User: The target is an HTH luxR-type domain-containing protein from unclassified Acidobacteriota: MERNQPGALNLESVTRKFRLTKRETETVKLLLQDLSTKQIASRMDISPNTAKAFLRSVMIKVGAENRTGIIARLLQASKAMNGEGLL

The starting binder is a nanobody: QVQLQESGGGSVQAGGSLTLSCAASGYTDGLYFVGWFRQAPGKENEGVAAISWLRGDTTYADSVKGRFTISRDNAKDTVYLRMNSLKPEDTAIYYCASVVLDVGTNKLFVYWGQGTQVTVSS

In silico complex, binder last:
């Protein structure tokens, strides 16, 4: 299993930077697949309201205004961690 | 083998317009997100706009809301950033980035373009 390969999304580093909990990280993994809040809730076996709460908590932690903004912030952080134009 | 190629950068006077393109090639299945990011001299990289590929949901930085529009053309595997009412503060190197699903490995990858310069003069 290849976790450090250039090009692969390094969620461990990003979740550590933003202090995401295990459930918040799980929520983000599903969000990265462009799933709706209802689909995320179904996959995590939780209510849609609980999924919304996880998403709002992630938004606060990463500084995003909406679900798509979460992804944008994670990509921004990933580039900064990998340095200028490397791999 | 995924490649992102930005185009459409250049110089323009304040108040002018430019449209950036980000063409994706070499991917095998799913293109999940495309975002535009910029880095101005002496500043950190910042997100400008992003769009989710399947759902079409968008986000914008506060500094560009109402002036920039992100859109996608699924037939051309291309994402556009239409920039209106440009200001000198918009001067930066603009990069696109994408989240892509590799069906063979079922893993998500992030790819970055090489960047295109946008210069807005007063």
């Amino acid at each position: 299993m290849e976790r450090n390969q250039p090009g692969a999304l390094n969620l461990e580093s990003v979740t550590r930077k933003f202090r995401l909990t295990k459930r918040e990280t799980e929520t983000v993994k599903l969000l990265l697949q462009d799933l709706s809040t209802k689909q995320i809730a179904s996959r995590m076996d939780i209510s849609p309201n609980t999924a919304k709460a996880f998403l709002r908590s992630v938004m606060i932690k990463v500084g995003a205004e909406n679900r798509t903004g979460i992804i944008a912030r994670l990509l921004q952080a990933s580039k900064a961690m990998n340095g200028e134009g490397l791999l | 083998q995924v490649q992102l190629q930005e185009s459409g950068g250049g110089s323009v006077q304040a108040g002018g317009s430019l449209t950036l393109s980000c063409a994706a090639s070499g991917y095998t299945d799913g293109l999940y997100f495309v975002g535009w990011f910029r880095q101005a001299p002496g500043k950190e990289n910042e997100g400008v706009a992003a769009i989710s590929w399947l759902r079409g949901d968008t986000t914008y930085a506060d500094s560009v809301k109402g002036r920039f529009t992100i859109s996608r053309d699924n037939a051309k595997d291309t994402v556009y950033l239409r920039m209106n009412s440009l200001k000198p503060e918009d001067t930066a190197i603009y990069y696109c980035a994408s989240v892509v699903l590799d069906v063979g490995t079922n893993k998500l990858f992030v790819y970055w373009g090489q960047g295109t310069q946008v210069t807005v003069s007063s």

Where do they meet?

Expert: The structures and binding outcomes here are all computed, not measured. Numbering is sequential along each chain. The binder's CDR3 pairs backbone to backbone with the target strand at G7 and L9. Binder F33, F37, V99 and W112 cover a helical surface including target L32, I71, A72 and L75, while CDR2 meets target D34, N66 and T68.

User: Is it correct to say that Y32E+L54E+T58V outperforms the starting design?

Expert: No, it is predicted to underperform, so the start remains the running best. Binder E32 still touches target Q33 but brings a negative charge near D34, and binder E54 loses leucine's packing against that aspartate. Repulsion may outweigh the new backbone hydrogen bond from binder V58 to target N66.

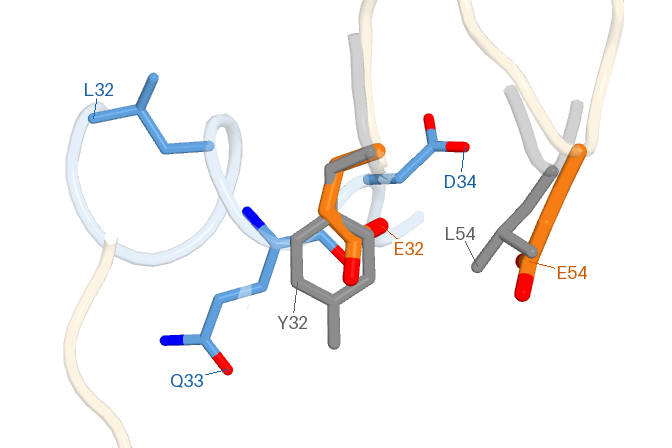
Y32E and L54E beside target L32, Q33 and D34, with old side chains gray, new ones orange and target residues blue. Dashes in these pictures mark polar contacts in a single prediction; a bond that most other predictions lack is treated as absent in the text.

User: Would V110H hurt the binder's grip?

Expert: No, it should improve it, and this candidate becomes the running best. Valine touches target L9 and L75. Histidine gives up L9, keeps L75 and the backbone pairing with G7, and reaches target S78, K79 and N82, hydrogen bonding to N82 and the S78 backbone. Its larger, polar ring seems to tie strand and helix together.

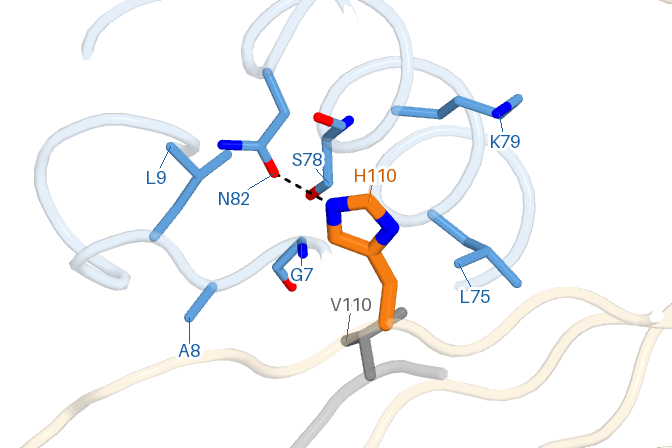
V110H among target G7, L75, S78, K79 and N82.

User: My colleague thinks Y27L+Y32W+K107T binds more poorly than the running best. Is that true?

Expert: No, predicted binding is stronger, and all three edits carry forward. Binder T107 rests against target A8, whereas lysine only grazes L9. Binder position 27 has no lasting contact either way, and W32 loses tyrosine's contacts with target L32, Q33 and D34. Binder L108 also gains target L11, so a closer fit along the strand may help, though no edit is isolated.

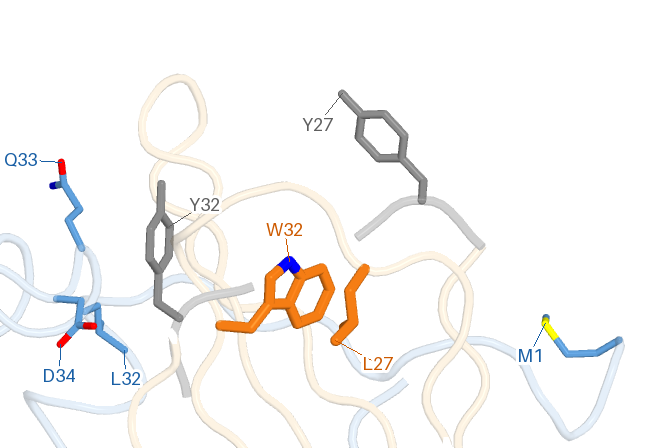
Y32W and Y27L with target L32, Q33 and D34.

User: Does F33L+L101F+V103A outperform the running best?

Expert: Yes, it is predicted to, and it takes over. Binder F101 keeps leucine's contacts with target L11, K29 and L32 and adds Q33, which binder position 103 touches before and after. Binder L33 keeps target I71 and trades L32 and D34 for A72, while binder W32 settles against target L32 and T68. The gain may come from this shared repacking of hydrophobic side chains.

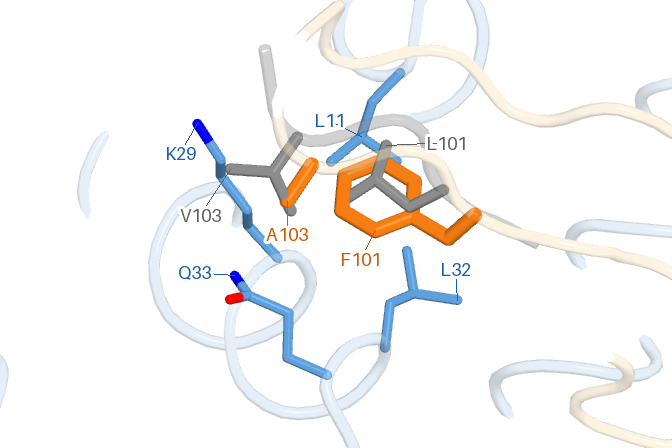
L101F and V103A beside target L11, K29, L32 and Q33.

User: Would A50G+R55H+T58N loosen the grip?

Expert: Yes, modelled binding weakens greatly, so the edits are dropped. Binder H55 hydrogen bonds to target D34 but lacks arginine's salt bridge, and binder N58 loses the backbone bond to target N66. Binder position 50 makes little contact either way. The lost polar links are plausible causes, and glycine may also loosen the loop.

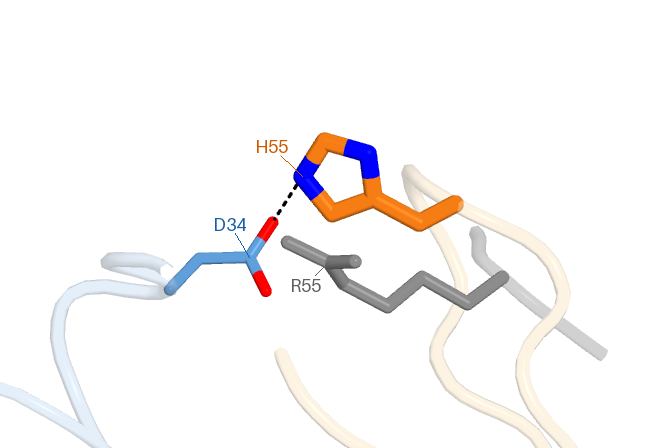
R55H beside target D34.

User: Is N106L a poorer binder, as my colleague thinks?

Expert: No, predicted binding is comparable, and the running best stays. Leucine preserves the backbone pairing with target L11, adds a backbone bond to N10 and leans on K29. Those extra contacts bring no clear benefit.

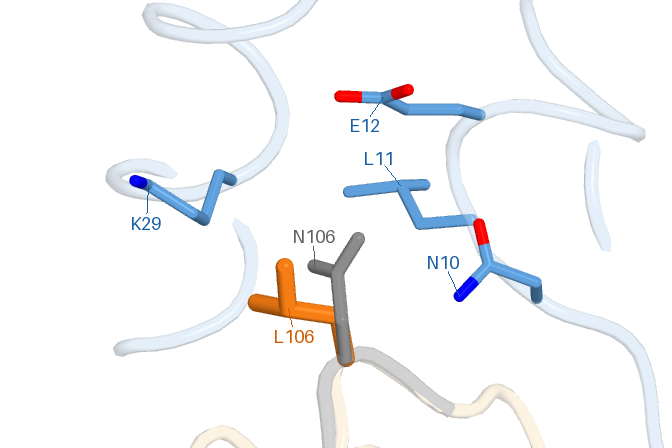
N106L with target N10, L11 and K29.

User: Is it correct that W32K+V99L+N106L beats the running best?

Expert: Yes, in the predictions it does, and all three edits are kept. Binder K32 sheds much of tryptophan's packing but holds on to target L32 and forms a salt bridge with D34. Binder L99 sits against target L75, which valine hardly reaches. Since N106L alone is neutral, the complementary charge, the longer hydrophobic side chain or both probably matter more.

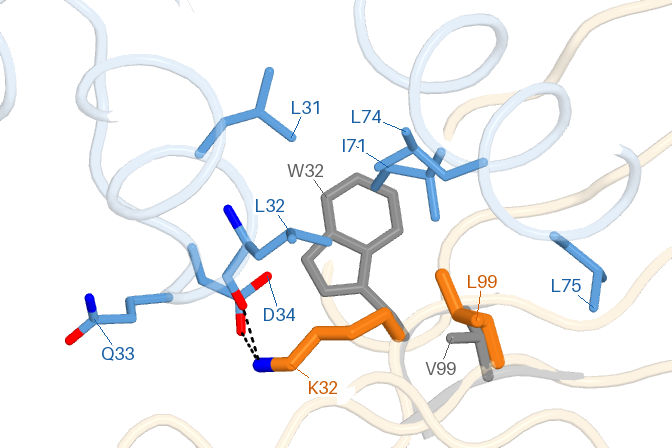
W32K and V99L with target L32, D34, I71 and L75.

User: Would T58V hurt binding?

Expert: No, binding should hold steady, and the edit is not adopted. Threonine and valine both bond to target N66 through their backbone, so the hydroxyl appears dispensable.

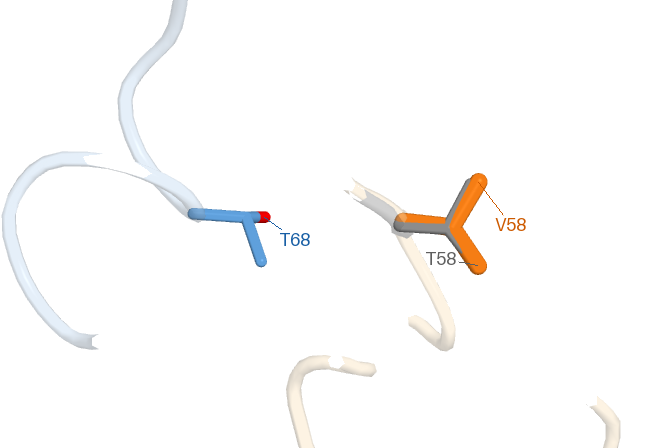
T58V near target T68.

User: My colleague expects K32M+D57S+L108E to bind more poorly. Do you agree?

Expert: Yes, it is predicted to be far weaker and is set aside. Binder M32 cannot form the salt bridge with target D34. Binder E108 keeps its backbone pairing with target L9 but loses leucine's contacts with L11 and V14, a nonpolar patch likely to disfavor a charge. Binder position 57 only skims target T68 either way.

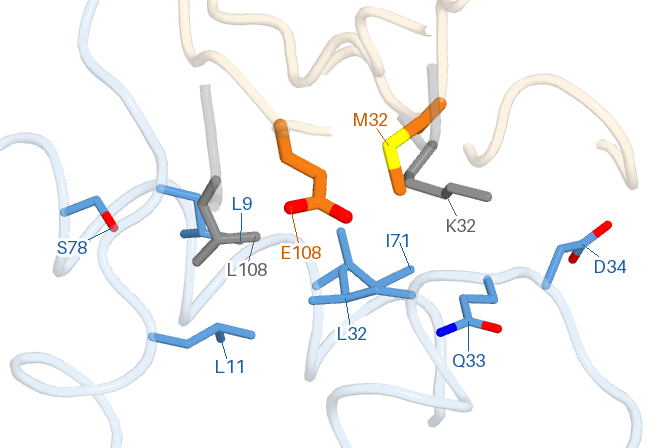
L108E and K32M with target L9, L11, L32 and D34.

User: Does I51V outperform the running best?

Expert: No, computed performance is on par, so isoleucine stays. Both residues merely brush target T68, which may be why removing a methyl group matters little.

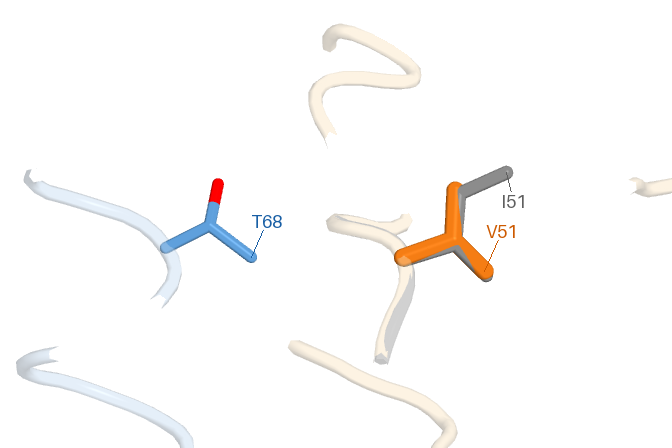
I51V near target T68.

User: Would D57S+T58Y+T107V weaken the grip?

Expert: Yes, the predicted loss is large, and the candidate is dropped. The contacts do not explain it well. Binder position 57 stays marginal, Y58 retains the backbone bond to target N66, and binder V107 touches target A8 more closely. Binder L106 does lose its bond to target N10, but gaining that bond earlier brings no clear benefit.

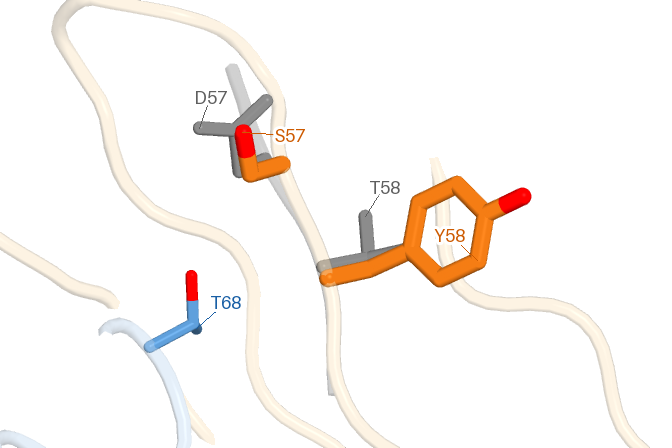
T58Y and D57S near target T68.

User: Is it true, as my colleague suspects, that L54R+F101L+H110V binds more poorly?

Expert: Yes, much more poorly in the predictions, so the running best stands. Binder V110 loses histidine's links to target S78, K79 and N82, undoing an edit that helps on its own. Binder L101 also lets go of target L11 and L32, and binder R54, despite its charge, scarcely meets target D34, where leucine rests. All three may contribute.

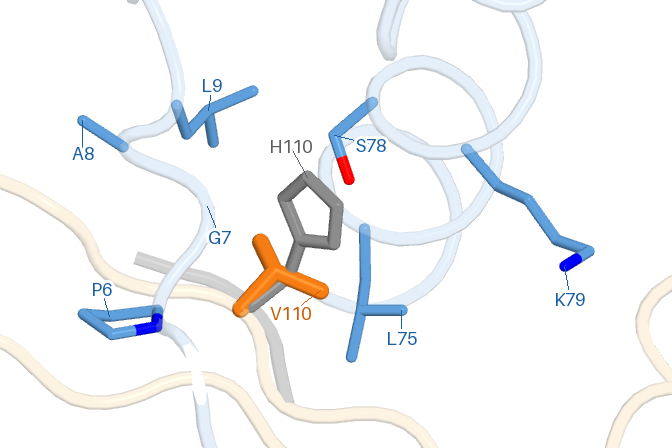
H110V among target G7, L75, S78 and K79.

User: Is it correct to say that K32Y+F101E+A103N outperforms the running best?

Expert: No, it is predicted to underperform badly and is discarded. No reliable binding arrangement emerges, so its contacts are unknown. The edits remove the lysine paired with target D34, put a charge where phenylalanine covers target L11 and L32, and enlarge the alanine beside target Q33. Any of these could be costly.

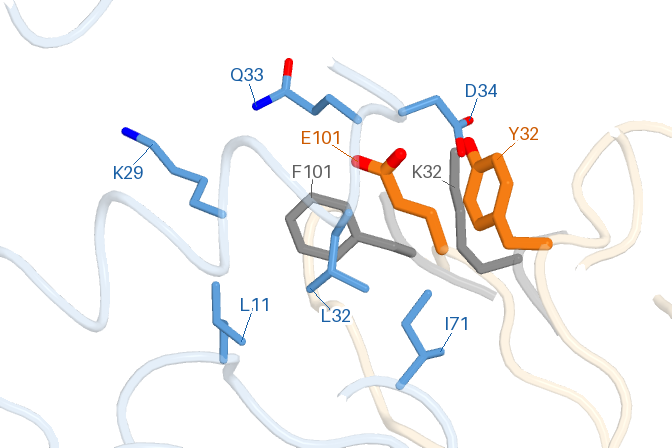
K32Y and F101E laid onto the earlier design's pose, with target L11, L32, Q33 and D34.

User: Would S98W+L99T+H110Y hurt the binder's hold?

Expert: Yes, it should weaken it sharply, and none of the edits is kept. Binder Y110 still pairs with target G7 and finds A8 and A80, but loses the hydrogen bonds to S78 and N82, suggesting that a ring alone is not enough. Binder T99 still touches target L75, whereas W98 turns serine's faint contact into no stable one. Binder K32 also loses its salt bridge.

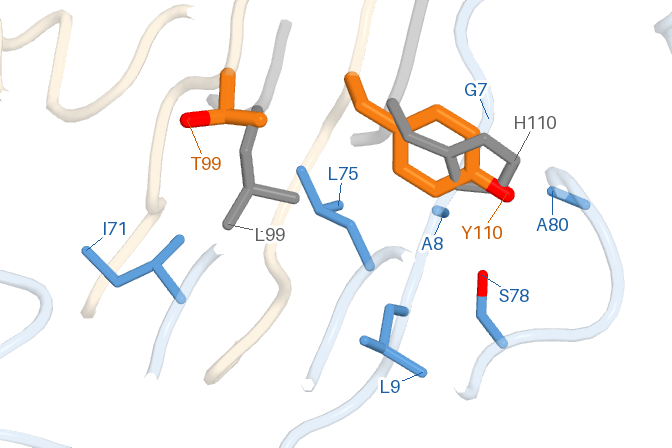
H110Y and L99T with target G7, A8, L75, S78 and A80.

User: My colleague thinks L54Y+L106F+L108H is a poorer binder. What is your view?

Expert: The predictions agree, by a wide margin, so the running best is unchanged. Binder Y54 leaves target D34, and binder F106 loses the backbone bonds to target N10 and L11. Binder H108 stays paired with target L9 but shifts from L11 and V14 toward L32. These rings may disturb the fit along the target strand.

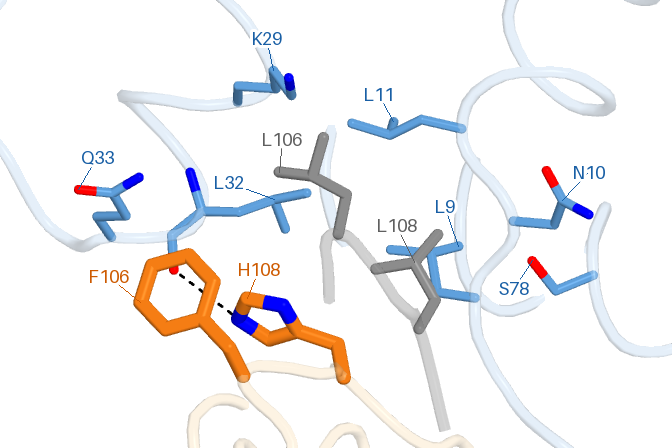
L108H and L106F with target L9, N10, L11 and L32.

User: Does L33S outperform the running best?

Expert: No, it is expected to bind more weakly, so leucine stays. Leucine lies against target I71 and A72, while serine only grazes I71. A small polar side chain probably leaves this hydrophobic surface poorly covered.

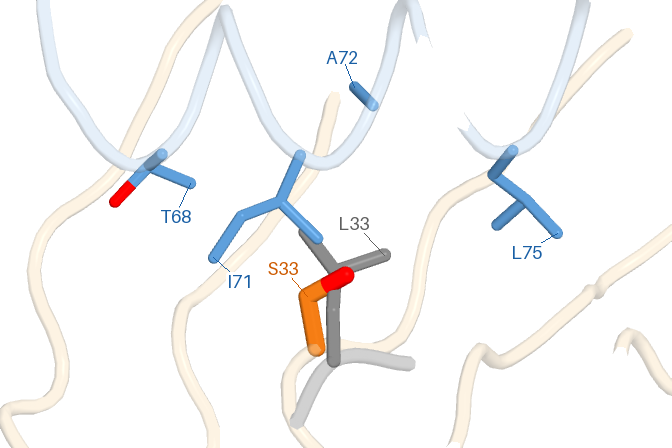
L33S beside target T68, I71, A72 and L75.

User: Which design is best overall?

Expert: The one carrying Y27L+Y32K+F33L+V99L+L101F+V103A+N106L+K107T+V110H. It is predicted to bind far better than the start, with a confidently modelled interface. Its sequence is: QVQLQESGGGSVQAGGSLTLSCAASGLTDGLKLVGWFRQAPGKENEGVAAISWLRGDTTYADSVKGRFTISRDNAKDTVYLRMNSLKPEDTAIYYCASLVFDAGTLTLFHYWGQGTQVTVSS

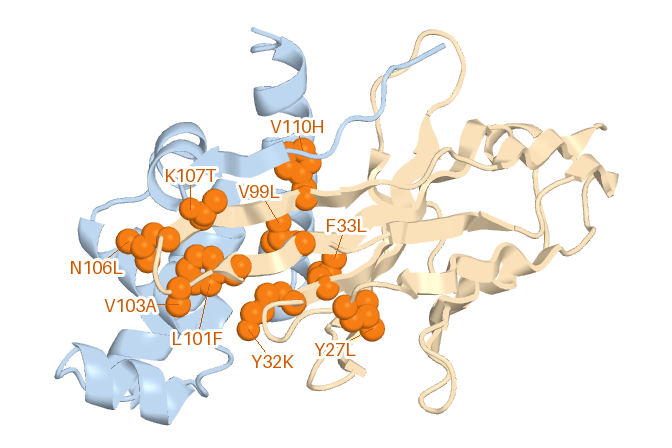
The whole final complex, with the target pale blue, the binder pale orange and side chains that differ from the start as orange spheres.

User: What does this target want from a binder?

Expert: The predictions favor a CDR3 whose backbone at 106, 108 and 110 pairs with target L11, L9 and G7. Single edits support histidine at binder 110, bonding to target S78 and N82, and a hydrophobic residue such as leucine at binder 33, covering target I71 and A72.

Combined edits suggest, less directly, positive side chains at binder 32 and 55 near target D34. They also point to hydrophobic cover, with binder L99 on target L75, binder F101 on target L11 and L32, and binder L108 on target L11 and V14.

Valine is tolerated at binder 51 and 58. The predictions disfavor candidates that put acids near target D34, charged or polar residues at binder 101 or 108, or bulky rings that accompany a loss of strand pairing, as at binder 106.